# Fitting a helical minibinder to a bacterial lipocalin-family protein

The surface this binder covers is mostly hydrophobic, built from loops and a short helical stretch, with polar side chains along one edge. It belongs to a bacterial protein containing a lipocalin/cytosolic fatty-acid binding domain.

Target: MKKLILGLYLSLFSLGCASMDYTHTVSEVELDRFMKKWYVIAGRLTFMEKGCHNAVEDYTWNEKKQRIDIDFYFNKDSFDGKIKKIPQKAWIKNKTTNAHWKVSPFWPLKFDYLVVALADDYSWTAIGVPNQKYLWIMADHWEMDDEKLSEIIEEIKLKGYNVNEVNRVPQKW

Starting binder, 81 residues: NVDELIQRVIEEVVEEFKEEARRAGLEGTEETERIIYMLRTLAIAVMAGYTFEKLKKELKKVGDPVLERFFRKFEEEYYAQ

The binder's second helix lies across the target's Phe47, Met48, Phe111 and the loop from Pro105 to Leu109, reaching Asn131, Lys133 and Tyr134. Its first and third helices make contacts on either side. All structures here are computed, and the effect of each change is inferred from those predictions rather than measured. Each round modifies the best design so far, called the reference.

## The central helix and its flanks

Problem: In round 1, binder Asp3 lies against target Lys133 and forms a salt bridge with it, while binder Glu58 rests on target Pro108. Would D3E+E58D be preferred over the reference for engaging the target?

Solution: No, the reference is predicted to bind better. The salt bridge and the Pro108 contact survive, but Glu3 packs less against the lysine, and binder Met47 loses its backbone hydrogen bond to it. With charge unchanged, side-chain length may be what matters.

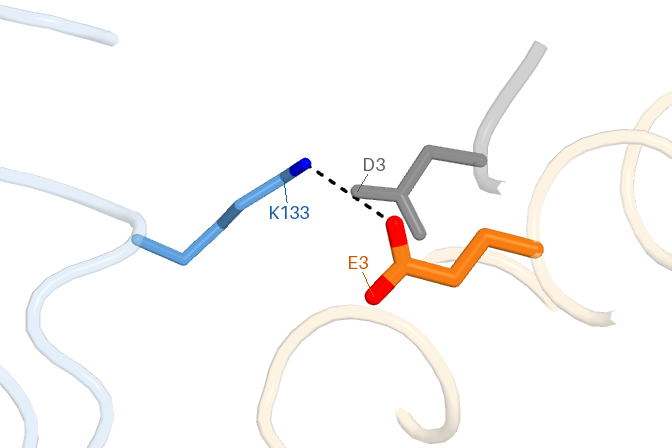
D3E beside target Lys133, with the old binder laid onto the new pose, the old side chain gray, the new one orange and the target blue. Dashes in these pictures mark polar contacts in a single prediction; the text counts only contacts that most of the models share.

Problem: Round 2 takes binder Ala45, which touches target Leu109 and Phe111, and binder Met47, which lies on target Phe47 and makes backbone hydrogen bonds with Asn131 and Lys133. Is binding lost with A45S+M47F?

Solution: Yes, predicted binding declines sharply. Ser45 only grazes Leu109. The new phenylalanine meets target Phe47, Lys133 and Tyr134, but the hydrogen bonds disappear. The ring may crowd that edge, or the hydroxyl may suit its oily surroundings poorly.

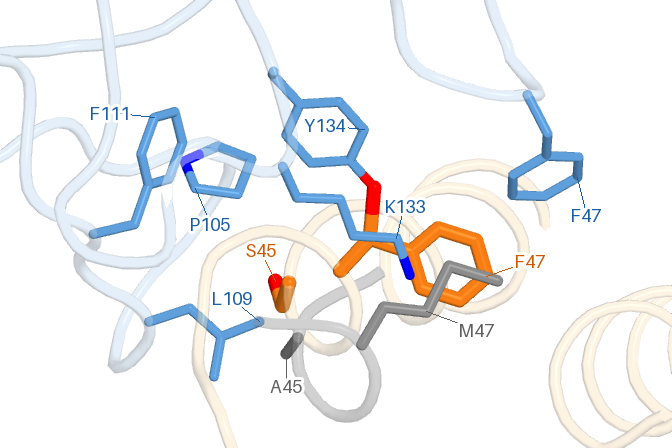
A45S and M47F with target Phe47, Leu109, Phe111, Lys133 and Tyr134.

Problem: In round 3, binder Arg40 leans on target Phe47 and Met48, and binder Ala48 touches target Phe111. Does R40Y+A48Q favour or disfavour binding?

Solution: It favours binding in the model, and this variant becomes the reference. Tyr40 keeps arginine's partners, offering them a ring in place of a charge. Gln48 keeps Phe111, reaches Tyr134 and hydrogen-bonds to Asn131. Both plausibly match their surroundings better, though their contributions cannot be separated.

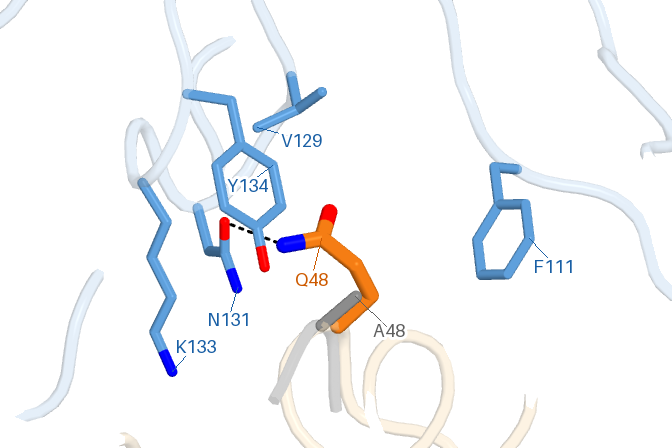
A48Q among target Phe111, Asn131 and Tyr134.

Problem: Round 4 concerns binder Gln7, on target Phe47, and binder Gln48, with its contacts to target Phe111, Tyr134 and Asn131. Does Q7W+Q48L weaken the interaction?

Solution: Yes, it is predicted to weaken it. Trp7 stays on Phe47. Leu48 adds target Val129 but cannot hydrogen-bond to Asn131, and binder Ile44 leaves Phe111. Either the altered packing here or the bulk of Trp7 could be responsible.

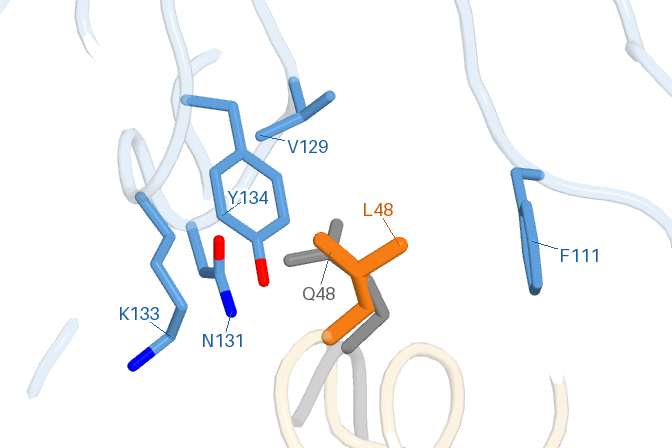
Q48L with target Phe111, Val129, Asn131 and Tyr134.

## Along the target's Pro105 to Leu109 loop

Problem: In round 5, binder Leu55 just brushes target Leu109, and binder Lys61 lies along target Trp107 and Pro108. Does L55W+K61R improve binding, or is it a liability?

Solution: It is a large predicted liability. Trp55 reaches Phe106 and Leu109, but Arg61 leaves Pro108 and hardly meets Trp107. The binder shifts, and its Leu42 loses the loop. The tryptophan may be wedging the surfaces apart.

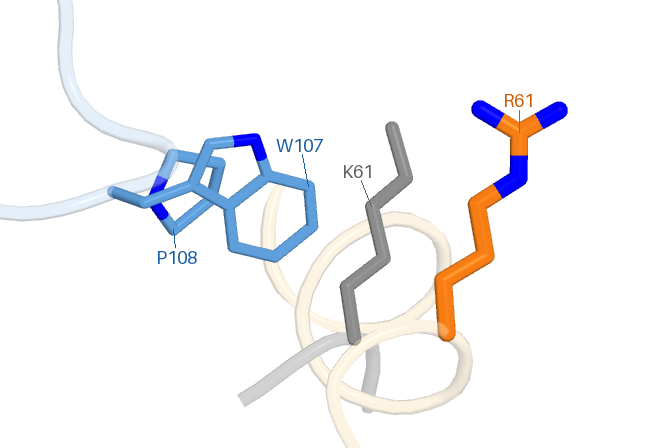
K61R next to target Trp107 and Pro108.

Problem: Round 6 takes binder Met38, on target Phe106, and binder Glu58, on target Pro108. Is M38Y+E58M a stronger or weaker binder than the reference?

Solution: Neither; it is predicted to be about on par, and the reference stays. Tyr38 keeps Phe106 and Met58 adds Leu109, while binder Lys61 slips off Pro108. Gains and losses in packing seem to cancel.

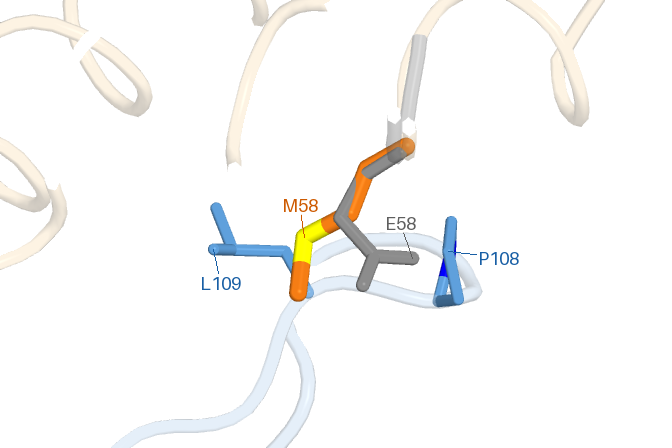
E58M with target Pro108 and Leu109.

Problem: In round 7, binder Tyr37 covers target Met48 and Ile86, while binder Val62 sits at the fringe of target Trp107 and Pro108. Would Y37W+V62I be preferred over the reference?

Solution: No, neither is predicted to bind better, so the reference is kept. Trp37 has the same partners as tyrosine, and Ile62 settles against Phe106 and Pro108. These peripheral sites appear to accept extra bulk without rewarding it.

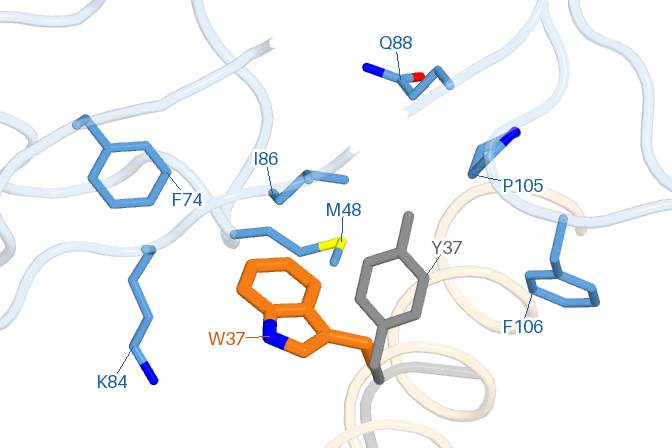
Y37W near target Met48, Ile86, Pro105 and Phe106.

## The face of the second helix

Problem: Round 8 involves binder Thr41, nestled among target Pro105, Phe106 and Phe111, and binder Gln48, which bridges target Phe111, Tyr134 and Asn131. Is binding lost with T41K+Q48H?

Solution: Yes, predicted binding falls steeply, and the binder can no longer be placed reliably, so its contacts cannot be read. Burying lysine's charge among nonpolar residues is a likely cause, though histidine may contribute.

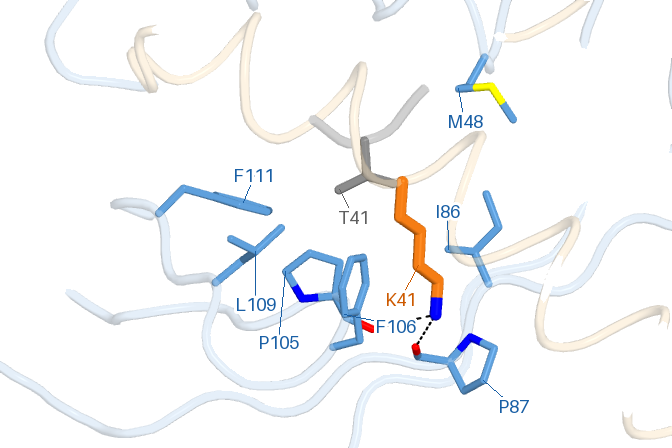
T41K with target Met48, Pro105, Phe106 and Phe111.

Problem: In round 9, binder Met47 contacts target Phe47 and makes its backbone hydrogen bonds, and binder Lys61 spans target Trp107 and Pro108. Does M47W+K61F favour or disfavour binding?

Solution: It strongly disfavours predicted binding. Trp47 touches only Lys133, without the hydrogen bonds, and Phe61 keeps only Trp107. As in round 2, a ring at binder position 47 seems to disturb the close approach those bonds need.

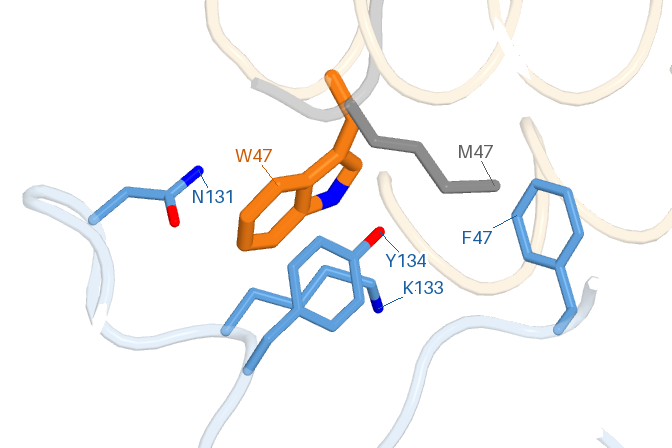
M47W with target Phe47, Asn131 and Lys133.

Problem: Round 10 takes binder Met38, on target Phe106, and binder Leu42, on target Phe106 and Leu109. Does M38V+L42D weaken the interaction?

Solution: Yes, the prediction is far weaker, with no dependable placement of the binder. Aspartate would press a charge against a hydrophobic loop. Valine is also shorter than methionine and less comfortable in a helix, so both are suspects.

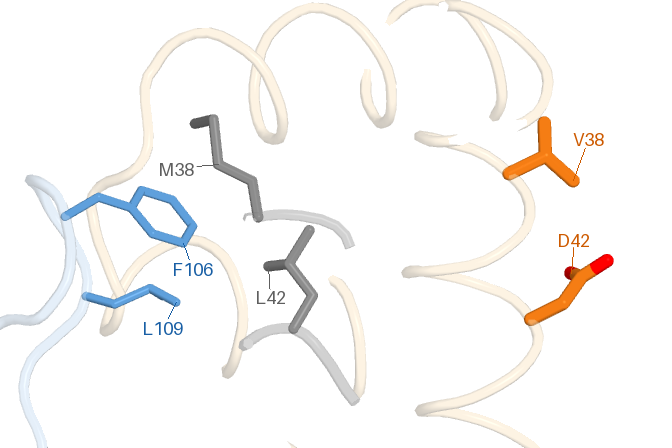
M38V and L42D beside target Phe106 and Leu109, with the variant laid onto the earlier design's pose.

Problem: Round 11 returns to binder Thr41, against target Pro105, Phe106 and Phe111, and binder Gln48, against target Phe111, Tyr134 and Asn131. Does T41S+Q48D improve binding, or is it a liability?

Solution: It is a liability in the model. Ser41 loses Phe111, and Asp48 keeps the Asn131 hydrogen bond but loses Tyr134. Binder Glu33 gains a salt bridge to target Lys84, which apparently cannot make up for thinner packing by two shorter side chains.

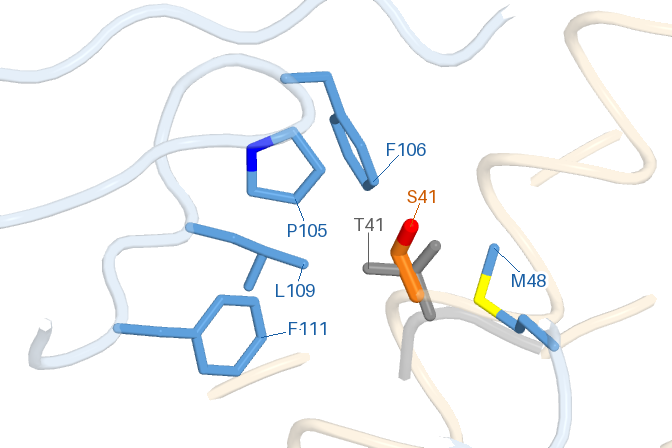
T41S with target Pro105, Phe106 and Phe111.

Problem: In round 12, binder Gln7 touches target Phe47, and binder Ala45 touches target Phe111. Is Q7L+A45L a stronger or weaker binder than the reference?

Solution: Much weaker, by prediction. Leu7 keeps Phe47 and Leu45 adds Leu109, yet binder Leu42 leaves Phe106, and binder Met47 loses its backbone bond to Asn131. Position 45 may have too little room for leucine: an added contact need not mean a better fit.

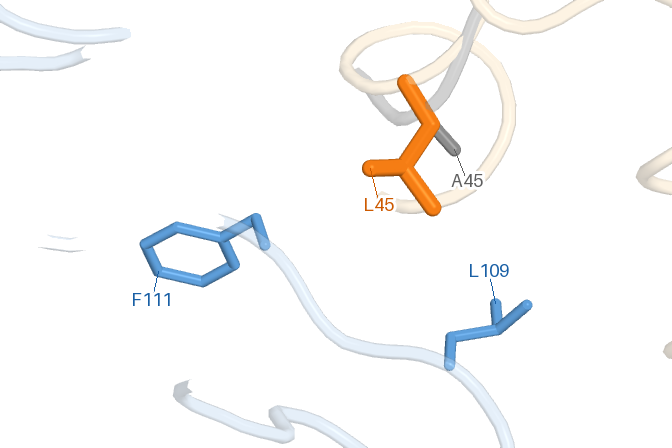
A45L against target Leu109 and Phe111.

## Around the target's Phe111

Problem: Round 13 pairs binder Gln48, packed on target Phe111 and Tyr134 and bonded to Asn131, with binder Lys61, on target Trp107 and Pro108. Would Q48M+K61H be preferred over the reference?

Solution: No, the reference is predicted to bind far better. The new methionine gains target Val129 but forfeits the hydrogen bond, His61 scarcely reaches Trp107, and the binder shifts. Arginine, phenylalanine and histidine at 61 have all lost Pro108, suggesting that lysine's slender chain fits this loop best.

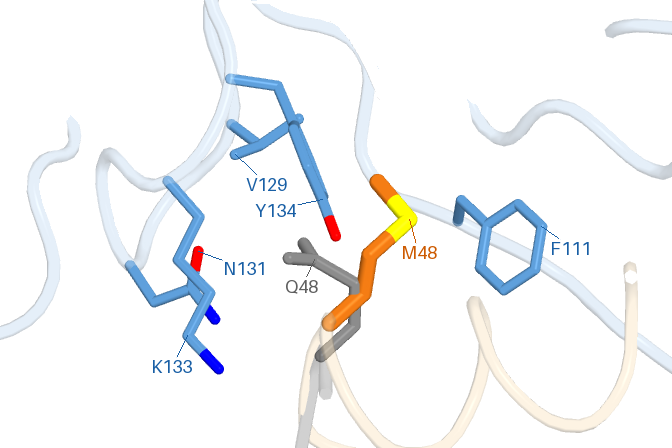
Q48M with target Phe111, Val129, Asn131 and Tyr134.

Problem: In round 14, binder Tyr37 rests on target Met48 and Ile86, and binder Gln48 again contacts target Phe111, Tyr134 and Asn131. Is binding lost with Y37W+Q48L?

Solution: No, predicted binding is preserved, and the reference stays. Trp37 extends to Pro105 and Phe106, while Leu48 trades the hydrogen bond for Val129. Since Y37W also appeared in a neutral round, that bond looks dispensable, which points to Q7W as the likelier problem in round 4.

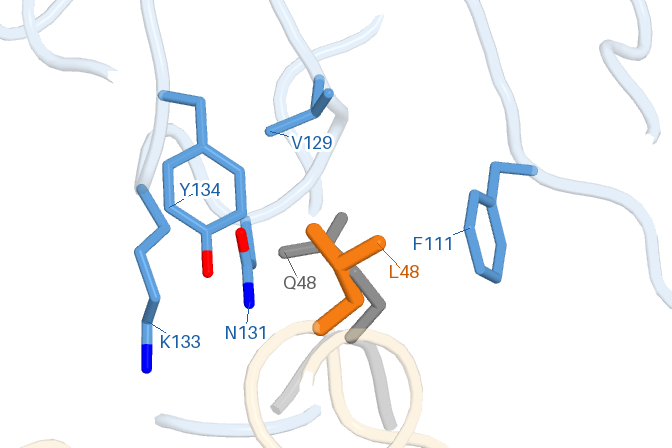
Q48L among target Phe111, Val129, Asn131 and Tyr134.

Problem: Round 15 takes binder Met38, on target Phe106, and binder Thr41, on target Pro105, Phe106 and Phe111. Does M38F+T41I favour or disfavour binding?

Solution: It disfavours binding in the model. Phe38 keeps Phe106, and Ile41 adds target Met48 and Leu109. However, the binder shifts, its Leu42 leaves the loop and its Lys61 leaves Trp107. The new shapes may displace their neighbours despite having suitable chemistry.

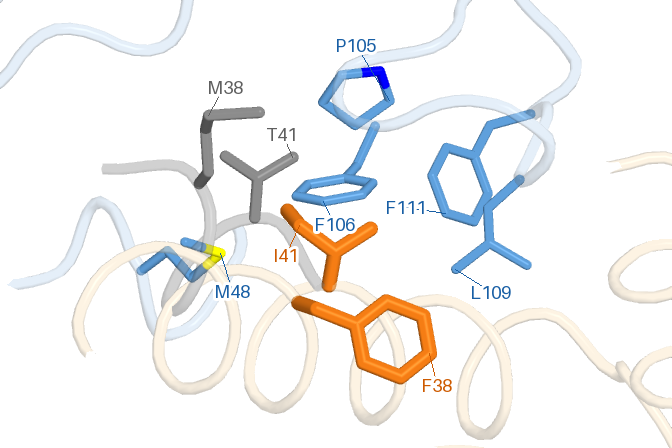
M38F and T41I with target Met48, Pro105, Phe106, Leu109 and Phe111.

Problem: In round 16, binder Gln7 meets target Phe47, and binder Gln48 meets target Phe111, Tyr134 and Asn131. Does Q7I+Q48Y weaken the interaction?

Solution: Yes, the predicted interaction weakens greatly. Ile7 finds no lasting partner. Tyr48 reaches the same residues as the better-tolerated leucine, but binder Leu42 loses the loop. The ring may be too large, or losing the Phe47 contact may be costly.

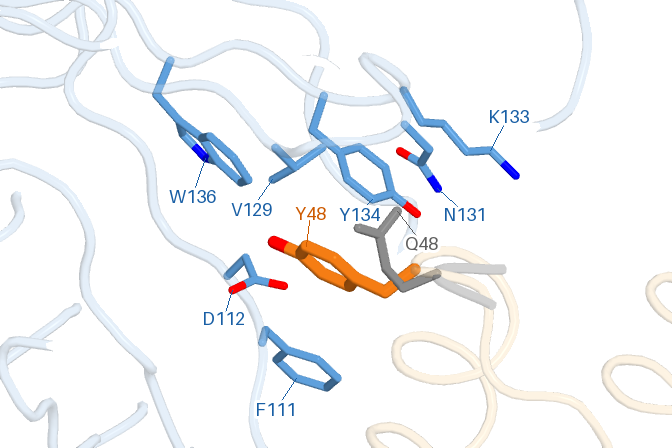
Q48Y with target Phe111, Val129, Asn131 and Tyr134.

## Between the target's Met48 and Pro108

Problem: Round 17 concerns binder Thr41, among target Pro105, Phe106 and Phe111, and binder Glu58, on target Pro108. Does T41F+E58I improve binding, or is it a liability?

Solution: It improves predicted binding and becomes the reference. Phe41 gives up Phe106 but spans target Met48, Ile86, Pro105 and Phe111, probably filling space that threonine left open. Ile58 offers Pro108 a nonpolar partner, and binder Ile10 and Val62 gain target Phe47 and Phe106, respectively. Either substitution could carry the gain.

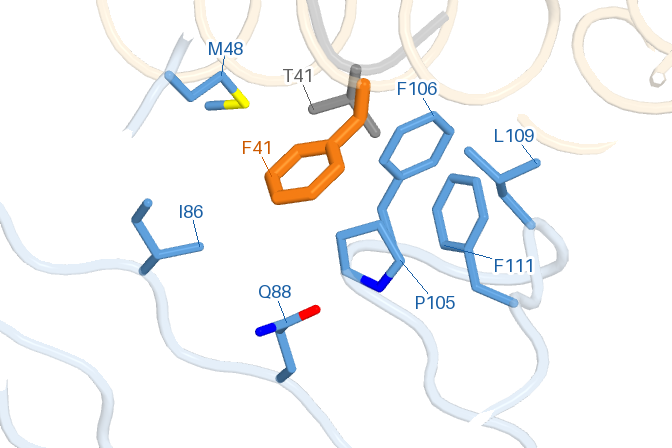
T41F among target Met48, Ile86, Pro105 and Phe111.

Problem: In round 18, binder Tyr37 touches target Met48, and binder Phe41 contacts target Met48, Ile86, Pro105 and Phe111. Is Y37L+F41M a stronger or weaker binder than the reference?

Solution: Neither; the prediction is about level, and the reference stays. Met41 keeps Met48 and Pro105, while Leu37 takes over Ile86. A ring at 41 therefore seems optional if a long nonpolar chain and its neighbour cover similar ground.

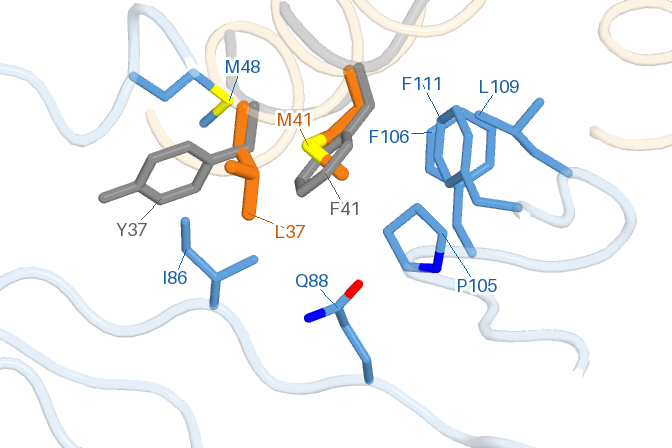
Y37L and F41M with target Met48, Ile86, Pro105 and Phe111.

## What this surface asks of a binder

The best design is that of round 17, carrying R40Y+T41F+A48Q+E58I. It is predicted to bind far better than the start, with a confidently modelled interface.

Final binder: NVDELIQRVIEEVVEEFKEEARRAGLEGTEETERIIYMLYFLAIAVMQGYTFEKLKKILKKVGDPVLERFFRKFEEEYYAQ

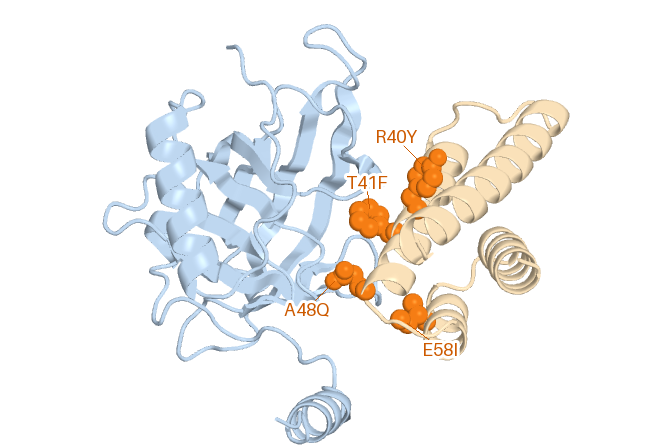
The final complex, with the target pale blue, the binder pale orange and the side chains that differ from the start as orange spheres.

Because substitutions came in pairs, preferences at single positions remain inferences. The predictions favour a hydrophobic face on the binder's second helix: Tyr40 over target Phe47 and Met48, phenylalanine or possibly methionine at 41, Leu42 on target Phe106, and the untested Ile44 at the centre. They favour keeping Ala45 small and Met47 flexible, with its backbone hydrogen bonds intact. At binder position 48, glutamine suits the boundary between target Phe111 and Asn131, though leucine can be tolerated.

On the binder's flanks, they favour retaining Asp3, Gln7 and Lys61, with isoleucine at 58 against target Pro108. Position 37 accepts several large, mostly nonpolar side chains. The things to avoid are charge at 41 or 42, rings at 47, and added bulk at 45 or 55 that may disturb the surrounding fit.